Researcher: A protein surface that mixes charged and greasy side chains poses a chemical problem: a binder has to cover the greasy parts without stranding a charge away from water. Here the surface belongs to PurS, a subunit of phosphoribosylformylglycinamidine synthase, and the binder is a 125-residue nanobody.

The target sequence is: MEITVNIFFKEGVLDPQGKAIQKALHSLNFHKVSEVKIAKQIKIKLDEKDKEKAKKEVIQMCEELLVNSVIEDYELVL

The starting nanobody is: DVQLVESGGGLVQPGGSLRLSCAASGFTDNLQIMGWFRQAPGKEREFIGAINVVVGTTYYAVSEKGRFTISRDNSKNTLYLQMNSLRPEDTAVYYCAATTRISTGVQYPSLYSYWGQGTLVTVSS

Here is the predicted structure of the unmutated complex.
Amino acid sequence: MEITVNIFFKEGVLDPQGKAIQKALHSLNFHKVSEVKIAKQIKIKLDEKDKEKAKKEVIQMCEELLVNSVIEDYELVL
Amino acid sequence: DVQLVESGGGLVQPGGSLRLSCAASGFTDNLQIMGWFRQAPGKEREFIGAINVVVGTTYYAVSEKGRFTISRDNSKNTLYLQMNSLRPEDTAVYYCAATTRISTGVQYPSLYSYWGQGTLVTVSS
Repeated sequence: MEITVNIFFKEGVLDPQGKAIQKALHSLNFHKVSEVKIAKQIKIKLDEKDKEKAKKEVIQMCEELLVNSVIEDYELVL
Repeated sequence: DVQLVESGGGLVQPGGSLRLSCAASGFTDNLQIMGWFRQAPGKEREFIGAINVVVGTTYYAVSEKGRFTISRDNSKNTLYLQMNSLRPEDTAVYYCAATTRISTGVQYPSLYSYWGQGTLVTVSS
């Protein structure tokens, strides 16, 4: 099955790519843009039939590797 | 979609108690965290506390510990805020909020995707 992980910066965390895009948009005269935020999406295919087992495994992957809990939050989409 | 409706606000005397309710409806199965915030006129929205709705762990703002209690009725899909020893400075609009995100940053309003309309609490003699 495929599980999607959406990963977001926490409030107050610097988003350098978002800041660079905002600056570029302002240079192109999109001056009403007040903020640009970038998120990551990780799509994981795993050989598991049980939906709840798959969720638990992907949460473990997020906690151990994929997500830095100091600066990021995440959600799973099935 | 998820809808949140607060109730139980009103006028209460200093030193009194009040219990707020937040009814959640719609696609609530993926909710991870529910929380309470308040906003007094001219101030920023302030975190009160939150509950992890999967495991039941509660979190409180340091300034509000000991006076306010968060609980949940899973059978009614309802979040409660019990407020004791109320003071005039507790006067505010109280908001229920919810998110599907897994996070350690429960105090931040930007974590929450779903918000109620608010219920007014006035503490005055």

How do they meet?

Modeller: Plausible as they may be, these structures and binding effects are all predictions, with no measurement behind them. Numbering runs sequentially along each chain, without an antibody scheme.

The nanobody starts out using its CDR3 loop. Its Ile102 rests against target Ile59 and Tyr74 and shares a backbone hydrogen bond with Tyr74. Binder Arg101 lies on target Phe8, and binder Tyr108 on Glu11. Hydrogen bonds run from binder Thr100 to target Glu75, from Ser103 to Lys10 and Asp73, from Thr104 to Lys10 and the Ser69 backbone, and from Ser110 to Glu11.

Researcher: Does Ile102→Lys in the binder reduce its affinity for the target?

Modeller: Yes, predicted affinity falls. Isoleucine offers hydrocarbon to target Ile59 and Tyr74, where a charged lysine is probably costly to bury. This candidate has no reliable pose, so that is an inference from the old contacts.

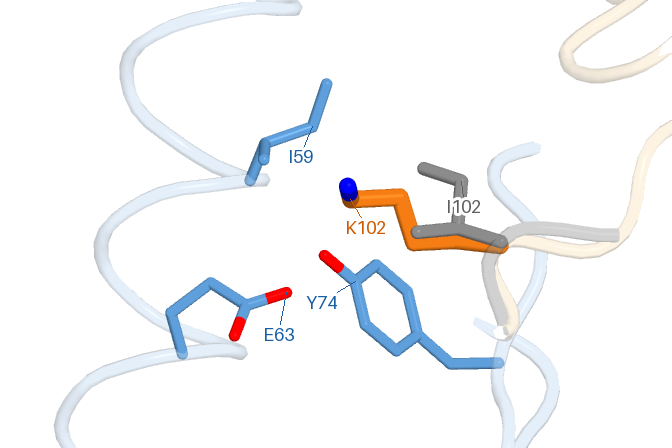
Binder Ile102→Lys is shown with the old side chain gray, the new one orange, and target Ile59, Glu63 and Tyr74 blue. Each close-up shows one of several predicted models, with close polar atoms joined by dashes; the text counts only contacts that most of the models share.

Researcher: Do Arg101→Val, Ile102→Asp and Tyr108→His together improve binding?

Modeller: No, modelled binding is worse, and the new placement is uncertain. The original residues touch target Phe8, Ile59, Tyr74 and Glu11. Putting aspartate against the hydrophobic patch is a reasonable suspect, but the three changes cannot be separated.

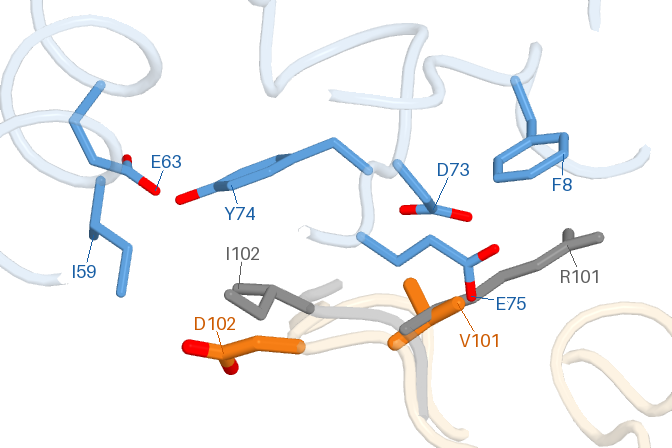
Ile102→Asp and Arg101→Val are laid onto the earlier pose, near target Phe8, Ile59 and Tyr74.

Researcher: True or false: Ser110→Asn makes the nanobody a weaker binder.

Modeller: True, it is predicted to weaken. The serine hydrogen-bonds to target Glu11, and a longer amide may fit that arrangement less well, though no trustworthy pose shows it. The starting nanobody remains the best design so far.

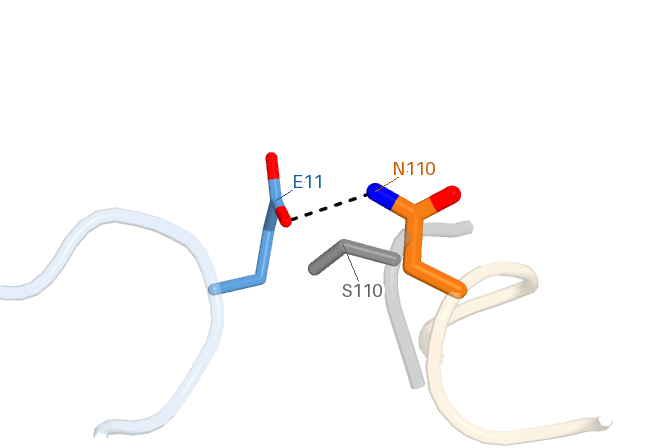
Ser110→Asn is shown beside target Glu11.

Researcher: Does Gly105→Asp reduce affinity?

Modeller: No, it raises predicted affinity, and the change is kept. Glycine in this CDR3 position only grazes target Lys10, whereas aspartate lies against it and forms a salt bridge. That attraction apparently outweighs having the target's negative Asp73 nearby.

The wider interface shifts too, which may contribute. Binder Asp29 in CDR1 gains a salt bridge to target Lys51 and a backbone hydrogen bond to Lys55, and binder Val54 in CDR2 meets Lys56. Binder Tyr108 and Ser110 lose their hold on target Glu11.

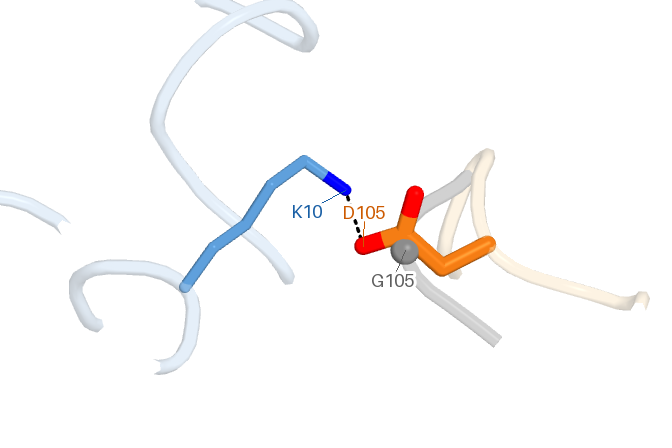
Gly105→Asp is shown beside target Lys10.

Researcher: Does Ile102→Trp improve binding?

Modeller: No, computed binding is far worse, and no dependable pose emerges. Tryptophan is hydrophobic, but its broad, rigid rings may not fit where isoleucine nestles against target Ile59 and Tyr74.

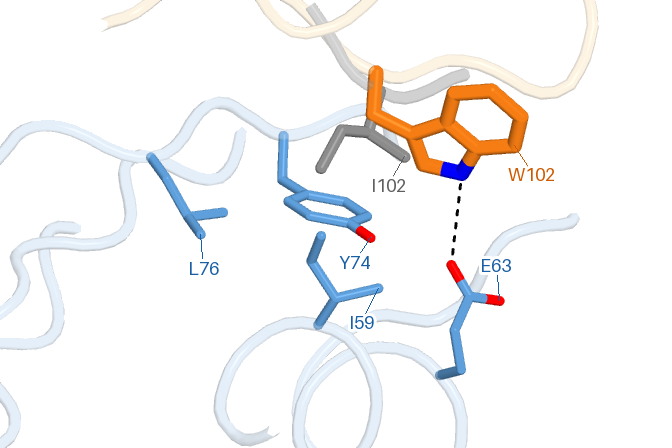
Ile102→Trp is shown among target Ile59, Glu63, Tyr74 and Leu76.

Researcher: True or false: Val54→Thr weakens binding.

Modeller: False, predicted binding strengthens, making this the best design so far. Threonine keeps valine's contacts with target Lys56 and Ile59 and adds Lys55. It has a similar branched shape, with a hydroxyl that may suit this lysine-rich helix. Elsewhere, binder Val55 now reaches target Ile59, and binder Arg101 reaches Glu75.

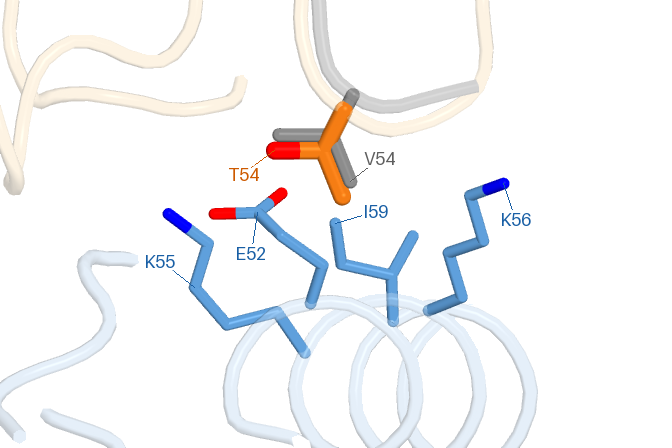
Val54→Thr is shown with target Glu52, Lys55, Lys56 and Ile59.

Researcher: Do Asp29→Asn, Asn30→Phe and Ile102→Asn reduce affinity?

Modeller: Yes, the predicted loss is large. Binder position 29 gives up its salt bridge to target Lys51 and its hydrogen bond to Lys55. Position 30 hardly reaches the target before or after. Binder Asn102 retains the contacts with target Tyr74 but loses Ile59. Both lost charge pairing and lost hydrophobic contact could matter, and this candidate isolates neither.

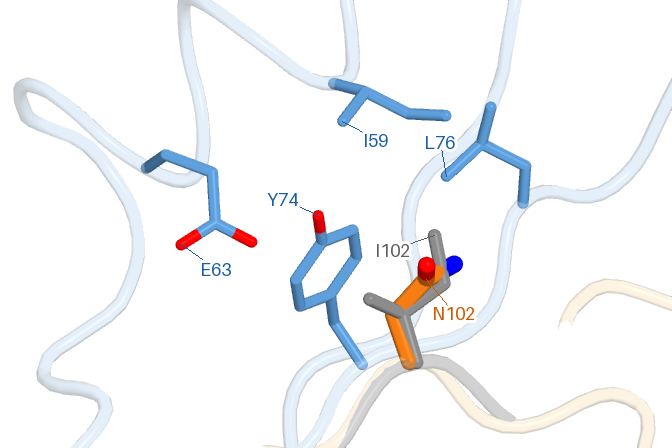
Ile102→Asn is shown among target Ile59, Glu63, Tyr74 and Leu76.

Researcher: Does Thr104→Tyr improve binding?

Modeller: No, it makes modelled binding much worse. Tyrosine finds a hydrogen bond to target Glu63 and leans on Ser69, but threonine's bond to Lys10 disappears. A small hydroxyl-bearing residue beside that lysine seems more useful than a large one reaching new partners.

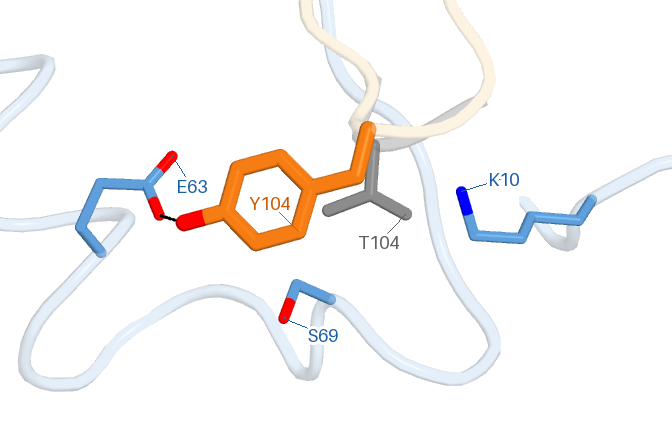
Thr104→Tyr is shown with target Lys10, Glu63 and Ser69.

Researcher: True or false: Thr54→Asp makes a weaker binder.

Modeller: True, it is expected to be far weaker. An acid might look attractive near lysines, yet aspartate only brushes target Lys55, where threonine sits against Lys55, Lys56 and Ile59. Binder Asp29 and Val55 also lose their contacts with that helix. A carboxylate's strong preference for water may make close packing here unfavorable.

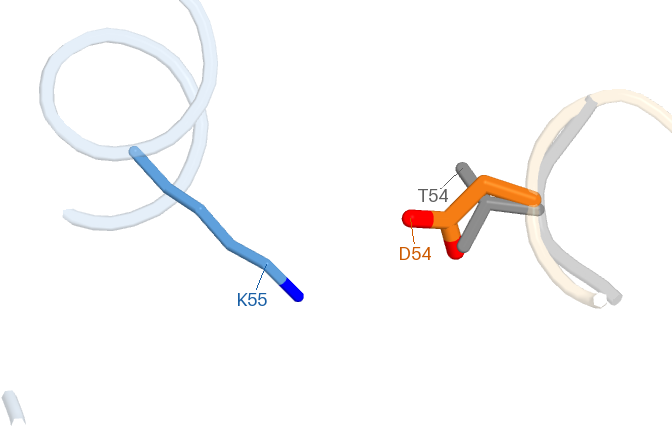
Thr54→Asp is shown near target Lys55, with the old binder laid onto the new pose.

Researcher: Does Gln32→Gly lower affinity?

Modeller: No, computed affinity rises, and Gly32 is carried forward. This CDR1 glutamine only skims target Lys55, Ile59 and Leu76, and glycine makes no lasting contact. Binder Asp29 also comes near the like-charged target Glu52, so the contacts do not explain the gain.

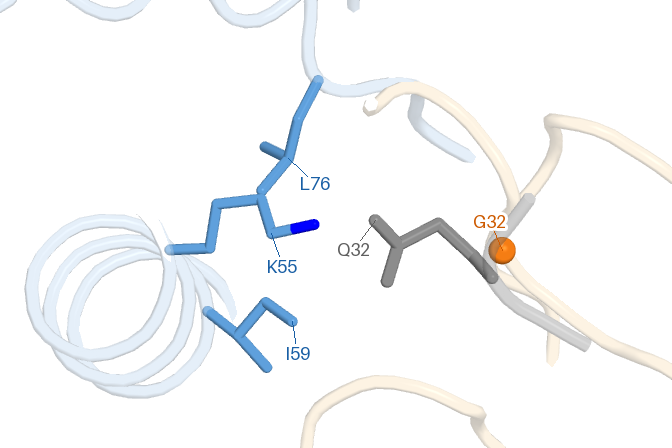
Gln32→Gly is shown with target Lys55, Ile59 and Leu76.

Researcher: Do Thr54→Asp, Thr100→Lys and Arg101→Glu improve binding?

Modeller: No, together they worsen predicted binding. Binder Asp54 forms a salt bridge with target Lys55 this time, but loses Lys56 and sits near negative Glu52. Binder Lys100 lacks threonine's hydrogen bond to target Glu75. Binder Glu101 stays on target Phe8, leaves Glu75 and approaches negative Asp73. The repulsions and lost contacts plausibly outweigh the new bridge, though no single change can be blamed.

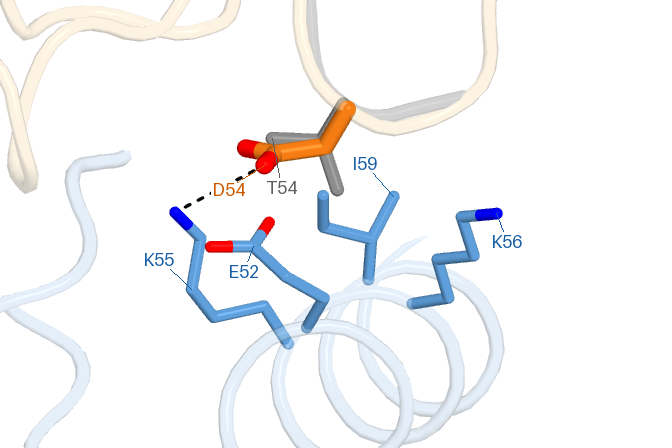
Thr54→Asp is shown with target Glu52, Lys55, Lys56 and Ile59.

Researcher: True or false: Ile102→Val weakens binding.

Modeller: True, modelled binding weakens. Valine preserves the backbone hydrogen bond and side-chain contact with target Tyr74, but with one carbon fewer it no longer reaches Ile59. This suggests that isoleucine's value lies in spanning both the target's strand and its helix.

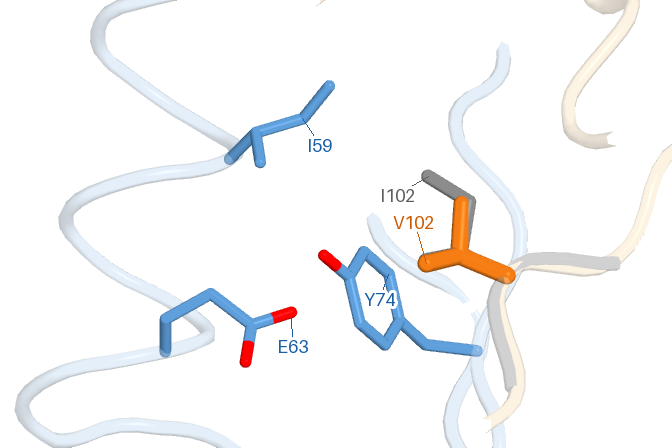
Ile102→Val is shown with target Ile59, Glu63 and Tyr74.

Researcher: Do Thr54→Val, Thr57→Ser and Arg101→Ile reduce affinity?

Modeller: No, they raise predicted affinity, and all three enter the best design so far. Binder Val54 touches the same target residues as threonine, Lys55, Lys56 and Ile59, while CDR2 position 57 has no stable contact either way. Binder Ile101 keeps target Phe8 and trades Glu75 for Asp73. Binder Asn30 gains a hydrogen bond to the backbone of target Leu78, and Asp29 is no longer close to target Glu52. Isoleucine may suit the phenyl ring, but the credit belongs to the set.

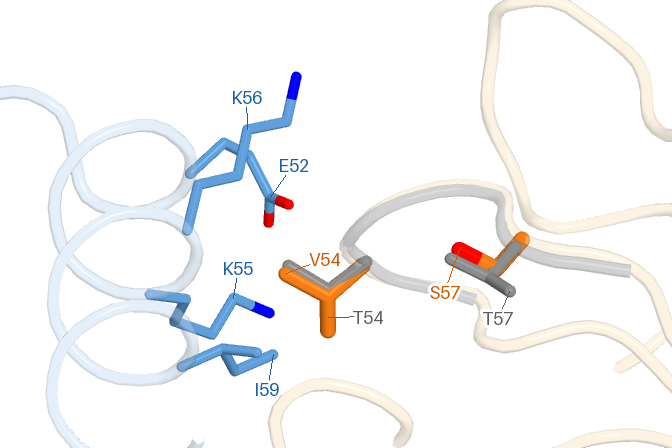
Thr54→Val and Thr57→Ser are shown with target Glu52, Lys55, Lys56 and Ile59.

Researcher: Does Ser103→Gln improve binding?

Modeller: No, binding is predicted to worsen. Glutamine still touches target Asp73 but lacks serine's hydrogen bonds to it and to Lys10. Binder Thr104 and Asp105 lose Lys10 as well, although binder Asn30 gains contact with target Val77. The longer side chain probably disturbs the whole polar network around that lysine.

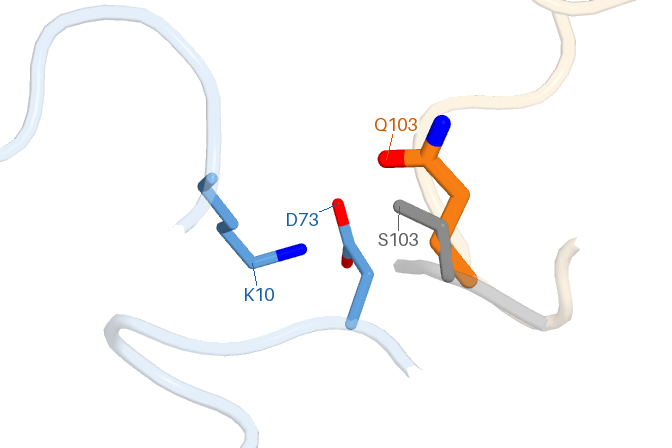
Ser103→Gln is shown with target Lys10 and Asp73.

Researcher: True or false: Thr100→Asn makes a weaker binder.

Modeller: False; computed binding barely shifts, and threonine stays. Its hydrogen bond to target Glu75 gives way to glancing contacts with Tyr74 and Glu75. That bond may be worth little, as often happens when water can satisfy the same groups.

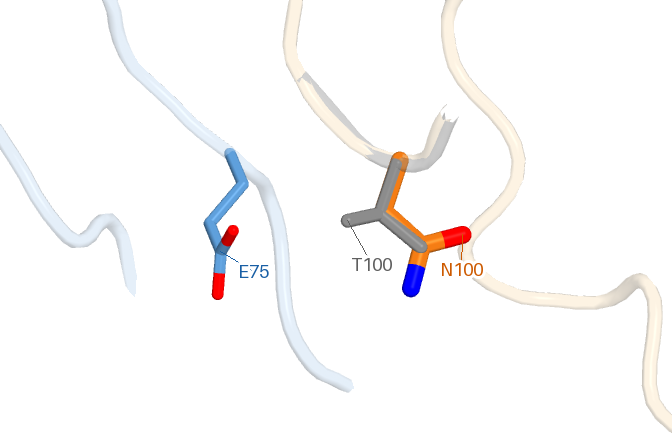
Thr100→Asn is shown beside target Glu75.

Researcher: Does Ser103→Met reduce affinity?

Modeller: Yes, predicted affinity drops. Methionine lies against target Asp73 but cannot replace serine's hydrogen bonds to Asp73 and Lys10. Binder Asp105 loses its close packing with Lys10, though it also escapes the like charge of Asp73. As with glutamine, contact alone seems a poor substitute for a well-placed hydroxyl.

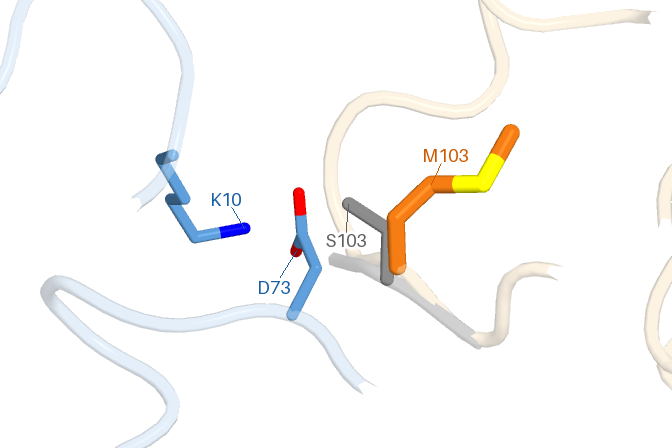
Ser103→Met is shown with target Lys10 and Asp73.

Researcher: Does Ser110→Asn improve binding when made in the best design so far?

Modeller: No, it is roughly neutral in the prediction and is not kept. Both residues scarcely reach target Glu11. The same change is unfavorable in the starting nanobody, presumably because serine there has a hydrogen bond to lose.

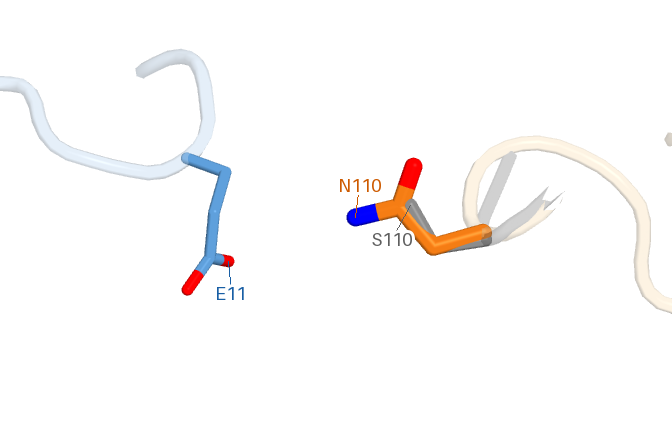
Ser110→Asn is shown near target Glu11.

Researcher: True or false: Asp29→Val weakens binding.

Modeller: False; modelled binding is about the same, and aspartate stays. Valine loses the salt bridge to target Lys51 but keeps the backbone hydrogen bond to Lys55, suggesting that this bridge adds little.

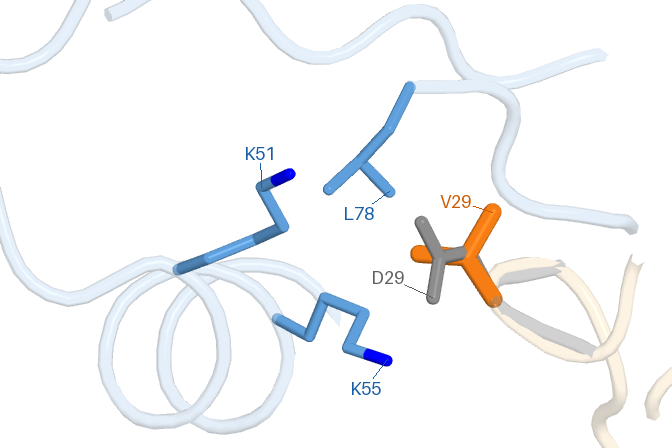
Asp29→Val is shown with target Lys51, Lys55 and Leu78.

Researcher: Which design comes out best overall?

Modeller: The one carrying Gln32→Gly, Thr57→Ser, Arg101→Ile and Gly105→Asp, with position 54 back at valine. It is predicted to bind far better than the start, and its interface is modelled with confidence.

Its sequence is: DVQLVESGGGLVQPGGSLRLSCAASGFTDNLGIMGWFRQAPGKEREFIGAINVVVGSTYYAVSEKGRFTISRDNSKNTLYLQMNSLRPEDTAVYYCAATTIISTDVQYPSLYSYWGQGTLVTVSS

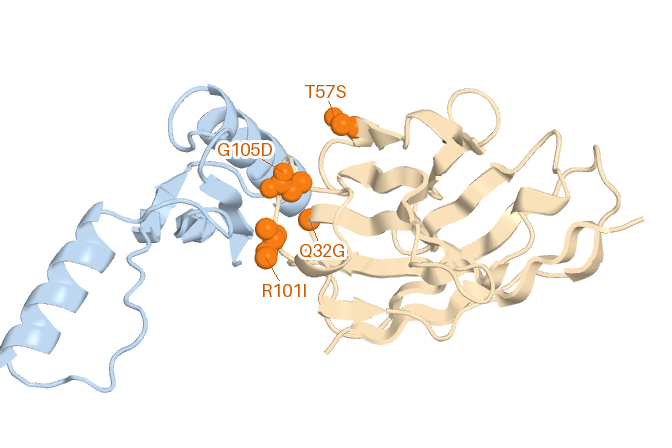
The whole final complex shows the target in pale blue and the binder in pale orange, with side chains that differ from the start as orange spheres.

Researcher: What does this target want from a binder?

Modeller: The predictions favor a hydrophobic anchor beside a compact polar network, both in CDR3. Binder Ile102 spans target Ile59 and Tyr74 while pairing with the Tyr74 backbone. Small hydroxyl side chains at binder 103 and 104, with an aspartate at 105, gather around target Lys10.

They also favor a neutral, branched valine or threonine at binder 54, against the target helix bearing Lys55, Lys56 and Ile59, with binder Val55 alongside. Glycine is preferred to glutamine at binder 32 for unclear reasons, and Ile101 on target Phe8 is supported only as part of a combination. The side-chain bonds of binder Asp29 and Thr100 appear dispensable, and position 110 tolerates asparagine once its bond is gone.

The predictions argue against charge, extra bulk or a shorter reach at binder 102, against long or bulky side chains at 103 and 104, and against aspartate at 54, even with target lysines close by.